# Mutational analysis of a minibinder against a resolvase HTH domain-containing protein

The target is a bacterial resolvase HTH domain-containing protein.

Target sequence: MARISKAQLIKLQKKFKTDAAIGEQFGITRQAVHQLRKKYGIESSLADNPERNAEIAKLYEDGTSGTALAKKFKLSISQTYRIINEAKKAAKKSARKKK

Starting binder sequence: SKHLEPVKVTIIVEEPELYNGKYSLGVVILAEGPKYHEGYFIEEKADDPEDIDKEKLNRKLRRTLRKNGLEEALEIADVDEPLSEDTVLKLVDQ

Predicted starting complex, target first:
């Protein structure tokens, strides 16, 4: 059985975007891919994509469900709703800013 | 005056994921009725996924359900179940 190298995993995460999708390519679980990331010190790409996050928030506000957005952007449902709820919090703070 | 409306509650618990240097266990609560949809997100974080405080996450889950009028869903509120779903009655203002 083929082992996933650090370099392969970095390339795969650009292509597939989620650990579950990567796992399907190698017949391993999402958790096994997650453990490989921990072993190699590779962070998810989620944290550093503000343009994608803004698009997700806009599409959600326009009526697209968060589960459909998770599939479209190849994110976990948790990560998708974190993005959505952080955008809602930021909008509330801007509306209530002291003048 | 208030009345009860049927609401489908879906509770989704995924495996911990690395986010901003910590592992996060997230819970998504979807509440969908005839005229609206709402999604709530709660999480607990730790440096190691085994150290995530699931009891605290369960308390957050239950508090979120109560705060949003979804008390009948407390019976399916379990962070150890990856997917739970039920239709409950939610009290709403007319």
């Amino acid at each position: 059985m083929a082992r996933i190298s650090k370099a392969q995993l970095i390339k795969l995460q650009k292509k597939f975007k989620t650990d579950a999708a990567i796992g399907e390519q190698f017949g391993i679980t999402r958790q096994a891919v997650h453990q490989l990331r921990k072993k190699y010190g590779i962070e998810s790409s989620l944290a550093d994509n503000p343009e994608r996050n803004a698009e997700i928030a806009k599409l959600y506000e326009d009526g697209t469900s968060g589960t459909a957005l998770a599939k479209k952007f190849k994110l976990s449902i948790s990560q998708t709703y974190r993005i959505i709820n952080e955008a809602k919090k930021a909008a509330k703070k801007s509306a209530r800013k002291k003048k | 005056s208030k009345h009860l409306e049927p609401v489908k509650v879906t509770i989704i618990v995924e495996e911990p994921e690395l986010y901003n240097g910590k592992y996060s266990l997230g819970v998504v609560i979807l509440a969908e009725g005839p005229k609206y949809h709402e999604g709530y997100f709660i999480e607990e974080k730790a440096d190691d996924p085994e150290d995530i405080d699931k009891e605290k996450l369960n308390r957050k889950l239950r508090r979120t359900l109560r705060k949003n009028g979804l008390e009948e869903a407390l019976e399916i509120a379990d962070v150890d179940e990856p997917l739970s779903e039920d239709t409950v009655l939610k009290l709403v203002d007319q």

All structures and effects on binding are computed predictions, and none has been tested experimentally.

## Trial 1

Here E14Q+E17D+E38R raises predicted binding and becomes the working design. The pose shifts: binder residue 17 leaves target Ser76 and Gln79 to form a salt bridge with Arg37 and a hydrogen bond with Ser44. Binder Leu18 and Tyr19 also bond to target Ser44, the former backbone to backbone. This anchoring may outweigh the hydrogen bonds lost at binder position 14, while binder Arg38 only grazes the target.

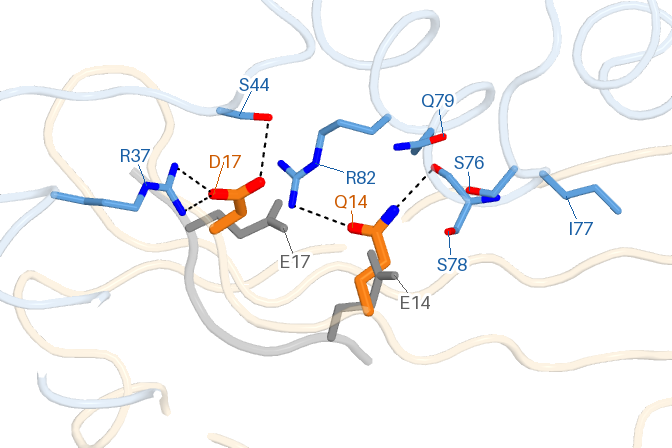
E14Q+E17D near target Arg37, Ser44 and Ser78, with old side chains gray, new ones orange and target residues blue. The close-ups each come from a single predicted structure, whose polar contacts are dashed; some don't hold up in repeat predictions, and the text doesn't count them.

## Trial 2

In silico, G21N+G26E+P49L should greatly lower affinity. Binder Gly21 bonds through its backbone to target Lys38 and Glu43, whereas Asn21 bonds to target Ile42. Binder Glu26 gains a salt bridge with target Arg82, but the pose shifts and binder Asp17 releases target Ser44. The loop may need glycine's flexibility.

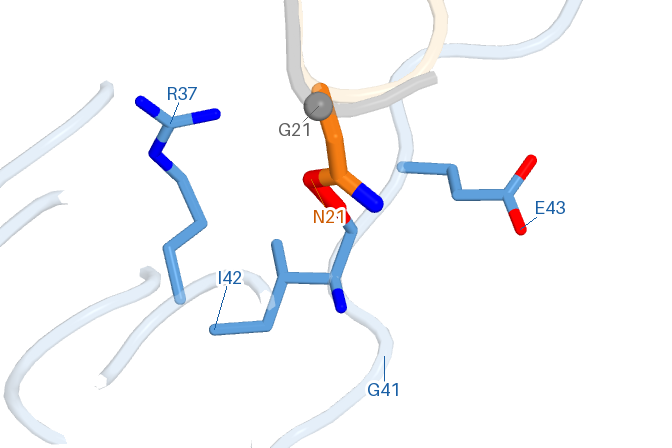
G21N near target Ile42 and Glu43, with the old binder laid onto the new pose.

## Trial 3

The change V28I+G39I+F41Q makes the predicted hold much looser. Binder Ile39 adds packing against target Tyr60 and Tyr81, and binder Gln41 replaces an aromatic ring with hydrogen bonds to target Ser78, Arg82 and Asn85. These gains apparently cannot offset a shift that takes binder Asp17 away from target Arg37 and Ser44.

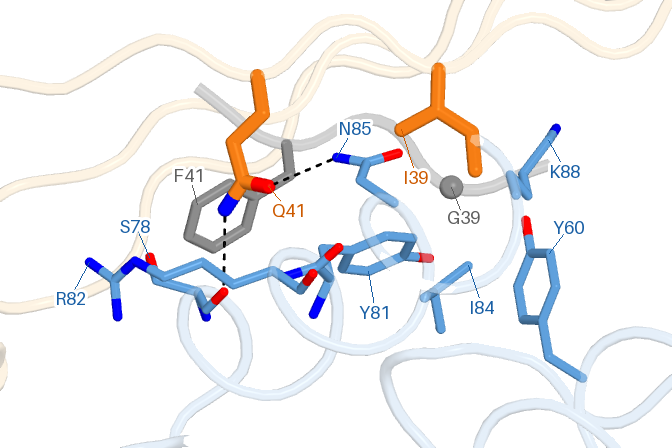
G39I+F41Q near target Tyr60, Tyr81, Arg82 and Asn85.

## Trial 4

The mutant Q14R+Y19K+Y23M is predicted to be strongly affinity-reducing, and no reliable complex emerges. It removes binder Tyr19 from target Ser44 and Arg82, and binder Tyr23 from target His34. Losing both rings while adding positive charge near a basic surface is a plausible cause.

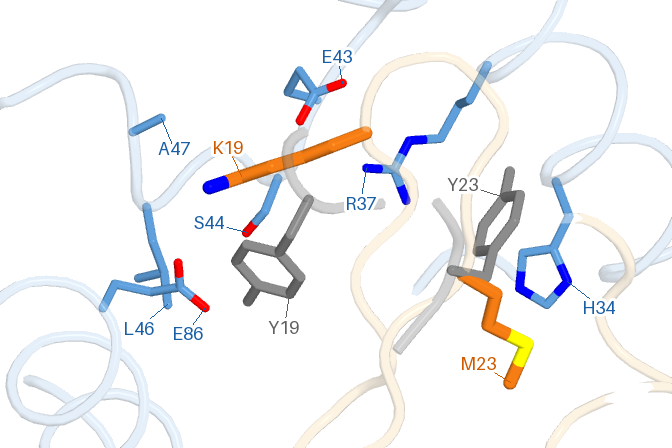
Y19K+Y23M laid onto the earlier pose, near target His34 and Ser44.

## Trial 5

For I12Q+E15D+L30Y+R38V, the computed effect on binding is highly unfavorable, and the binder's placement becomes uncertain. In the working design, binder Ile12 and Leu30 cover target Ile77, with Leu30 also meeting target Tyr81. Polar glutamine and bulkier tyrosine may suit this hydrophobic patch poorly.

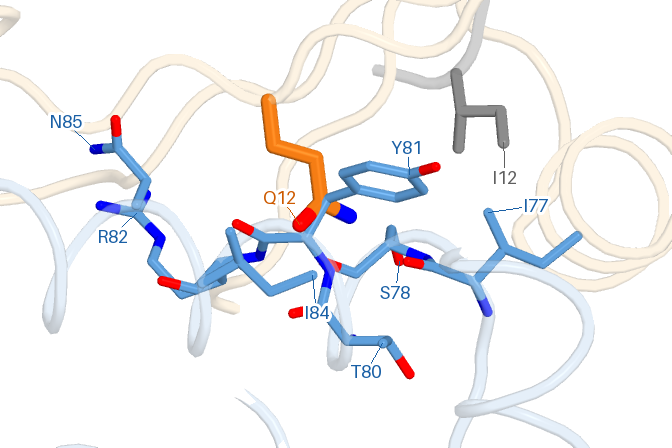
I12Q laid onto the earlier pose, near target Ile77 and Tyr81.

## Trial 6

Here L18Y+Y19W+V28M+E43Q sharply lowers predicted binding. Binder Trp19 packs broadly, reaching target Leu46, Ala47 and Ile83, but lacks tyrosine's hydrogen bond to target Ser44. Neutral Gln43 on the binder gives up salt bridges to target Arg82 and Lys89, and binder Asp17 loses target Arg37. Extra bulk seems a poor substitute for these polar pairings.

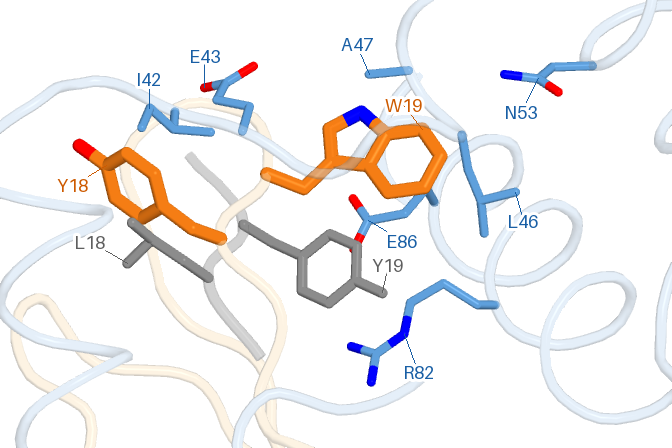
L18Y+Y19W near target Glu43, Leu46, Ala47 and Arg82.

## Trial 7

In silico, S1G+D17E+D48E should lower affinity substantially, and the model settles on no dependable arrangement. Binder Ser1 and Asp48 have little or no target contact, so suspicion falls on D17E. Glutamate keeps the charge, but its extra methylene may spoil the fit to target Arg37 and Ser44.

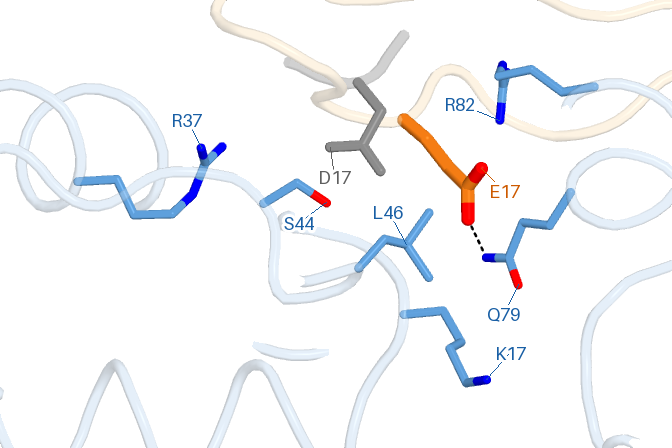
D17E near target Arg37 and Ser44.

## Trial 8

With D17T+S24V+E43D+K45Q, the expected hold is far looser and the binding mode is unresolved. Binder Thr17 cannot form a salt bridge with target Arg37, and binder Val24 lacks serine's hydroxyl for bonding to target Arg82. Either loss could matter, but the four mutations cannot be separated.

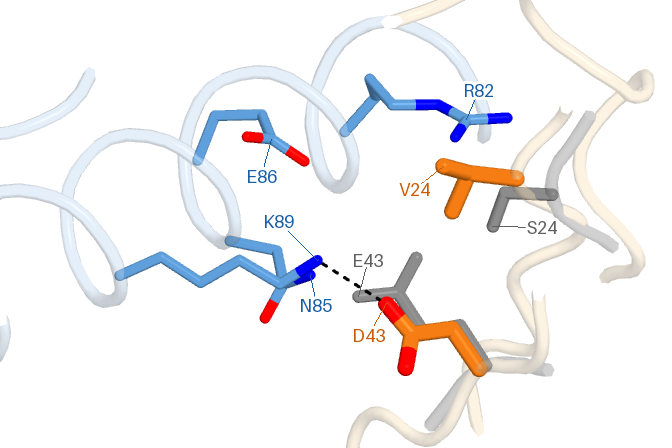
S24V+E43D near target Arg82, Glu86 and Lys89.

## Trial 9

The mutant L18I+L25V+E32R+D48Y is classed as affinity-reducing in the prediction. Binder Tyr48 gains packing against target Asp19, Arg30 and His34. However, the backbone bond of binder residue 18 slips from target Ser44 to Ser45, and binder Asp17 loses its partners. Beta-branched isoleucine may favor this altered register.

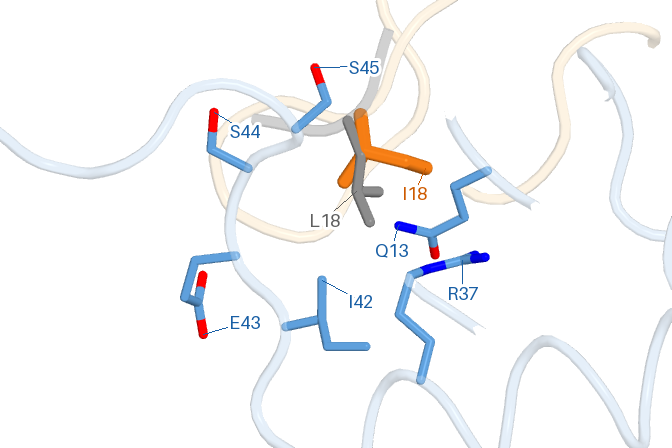
L18I near target Arg37, Ser44 and Ser45, with the old binder laid onto the new pose.

## Trial 10

The modeled effect of D17E+L25D+L30E+F41Y on binding is very unfavorable. Binder residue 30 exchanges packing against target Ile77 for hydrogen bonds to Gly66, Thr67 and Tyr81, and binder Tyr41 bonds to target Arg82. Binder Glu17 moves to target Ser76, and the shifted pose loses its bonds to target Ser44, probably the greater cost.

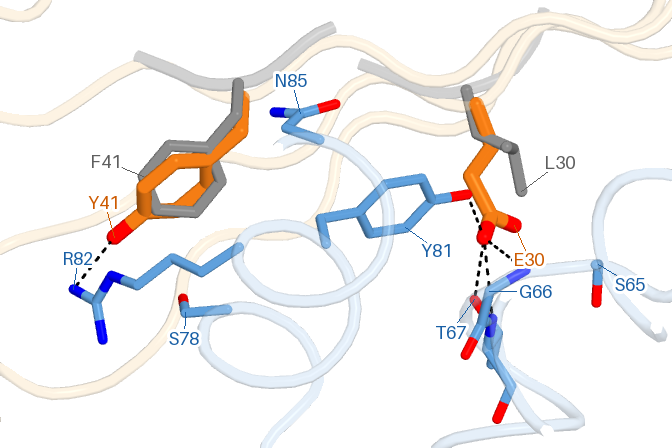
L30E+F41Y near target Thr67, Tyr81 and Arg82, with the old binder laid onto the new pose.

## Trial 11

Here Q14E+D17E+D86R greatly lowers computed binding. Binder Glu14 recovers its original bonds to target Ile77 and Ser78, and binder Glu17 returns to target Ser76, while the bonds to target Ser44 disappear. Since binder residue 86 makes no stable contact, this suggests that the gain in trial 1 comes from position 14, 17 or both.

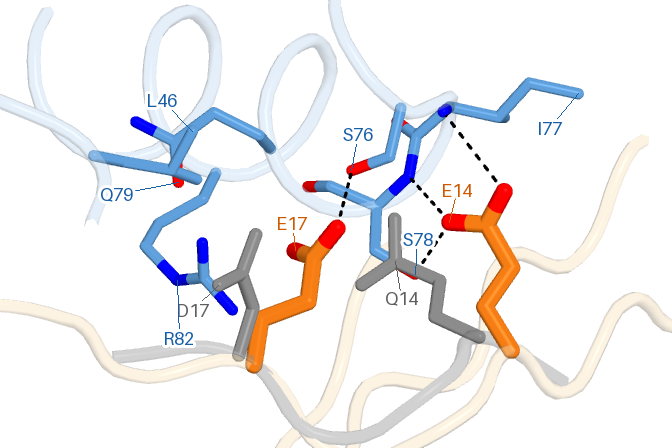
Q14E+D17E near target Ser76, Ile77 and Ser78, with the old binder laid onto the new pose.

## Trial 12

In silico, E15R+L18M+E43D+D86E should raise affinity, and all four mutations enter the working design. Binder Met18 keeps leucine's contacts, including the backbone bond to target Ser44, and also reaches target Lys38 and Ile42. Binder Arg15 meets target Thr18, binder Glu50 gains a salt bridge with target Arg30, and binder Asp43 retains the bridges to target Arg82 and Lys89. Flexible methionine may fill its site better, although no mutation is tested alone.

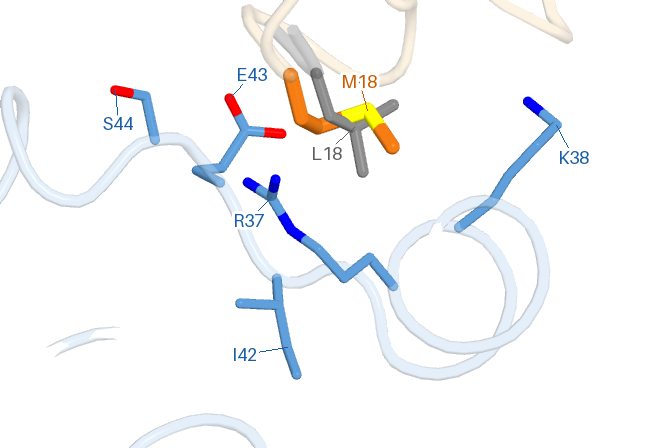
L18M near target Arg37, Lys38, Ile42, Glu43 and Ser44.

## Trial 13

The change R15H+Y23I+S24T leaves the predicted hold much looser. Binder Ile23 abandons target His34 for Lys38, and binder Thr24 loses serine's bonds to target Arg82 despite keeping a hydroxyl. Binder His15 engages target Arg30, while binder Asp47 and Glu50 lose their salt bridges. The damage is probably shared among these sites.

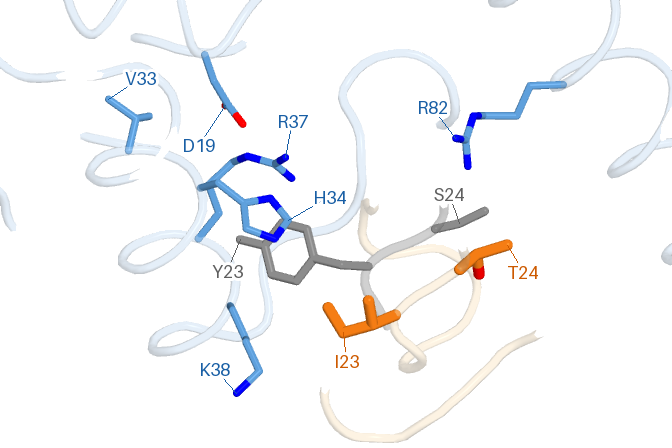
Y23I+S24T near target His34, Lys38 and Arg82.

## Trial 14

The mutant Y19L+S24E+D43E+E50L is computed to be strongly affinity-reducing. Binder Leu19 loses tyrosine's bond to target Ser44, and binder Leu50 cannot pair with target Arg30. Binder Glu24 and Glu43 both pair with target Lys89, leaving Arg82, and lie near target Glu86, where the crowded negative charges may repel.

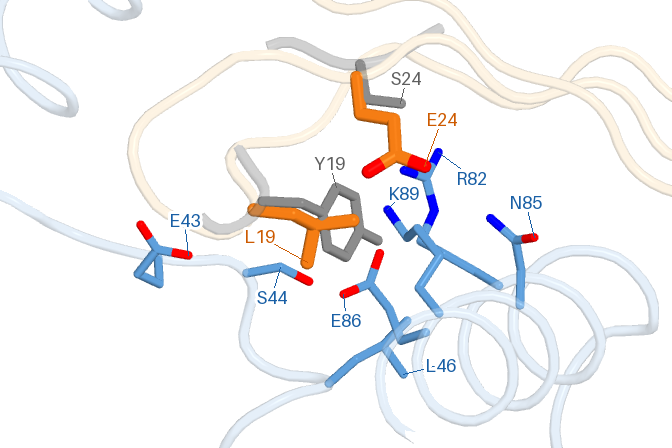
Y19L+S24E near target Ser44, Arg82, Glu86 and Lys89.

## Trial 15

For Q14E+D17E+M18L, the predicted effect on binding is severely unfavorable. Binder Glu17 loses the salt bridge to target Arg37 and only brushes Ser44. Binder Leu18 keeps its backbone bond but packs less widely, and binder Glu14 lacks glutamine's bond to target Arg82. Every return to Glu17 fares badly, suggesting that length matters there, although other mutations always accompany it.

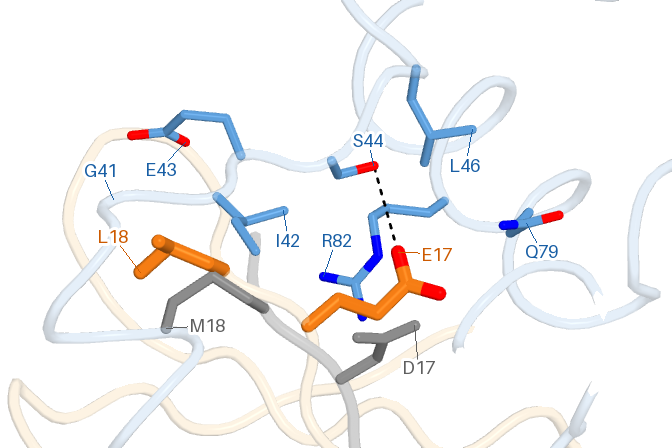
D17E+M18L near target Glu43, Ser44 and Arg82.

## Trial 16

Here H37D+G39V+D43E+R66K steeply lowers predicted binding, with no trustworthy placement of the binder. The earlier contacts do not explain this: binder His37, Gly39 and Arg66 have little or no target contact, and an earlier working design tolerates Glu43.

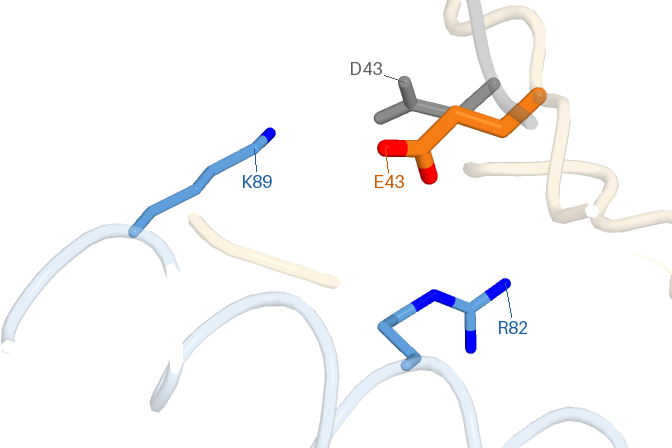
D43E near target Arg82 and Lys89.

## Final design and what the predictions favor

The best design, from trial 12, carries E14Q+E15R+D86E together with E17D+L18M+E38R+E43D. It is predicted to bind far better than the starting design, with a confidently modeled interface.

Final binder sequence: SKHLEPVKVTIIVQRPDMYNGKYSLGVVILAEGPKYHRGYFIDEKADDPEDIDKEKLNRKLRRTLRKNGLEEALEIADVDEPLSEETVLKLVDQ

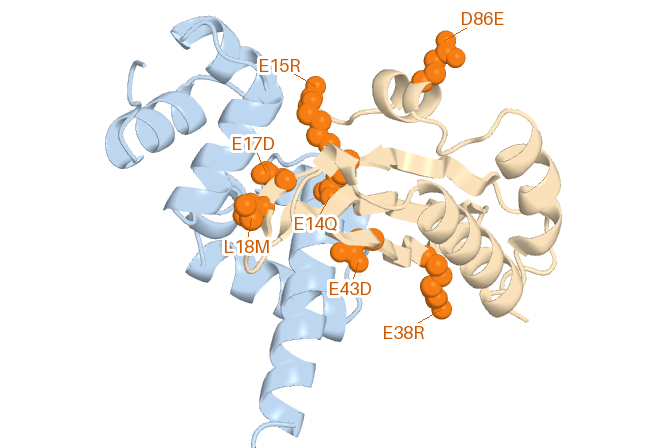
The final complex, with the target pale blue, the binder pale orange and side chains that differ from the start as orange spheres.

The predictions favor a binder anchored on the target loop around Ser44. On the binder, this calls for short, acidic Asp17 facing target Arg37, flexible Met18 pairing through its backbone, hydrogen-bonding Tyr19 and glycine at position 21. Hydrophobic binder residues Ile12, Val28, Leu30 and Phe41 cover target Ile77 and Tyr81, and aromatic binder Tyr23 rests against target His34. Small, polar Ser24 and an acid at binder position 43 engage target Arg82, while binder Asp47 and Glu50 complement target Lys38 and Arg30.

Because the mutations come in groups, each preference is an inference. The predictions disfavor glutamate at binder position 17, replacing Tyr19, Tyr23 or Ser24, making the hydrophobic patch more polar, and adding contacts that draw the binder away from target Ser44.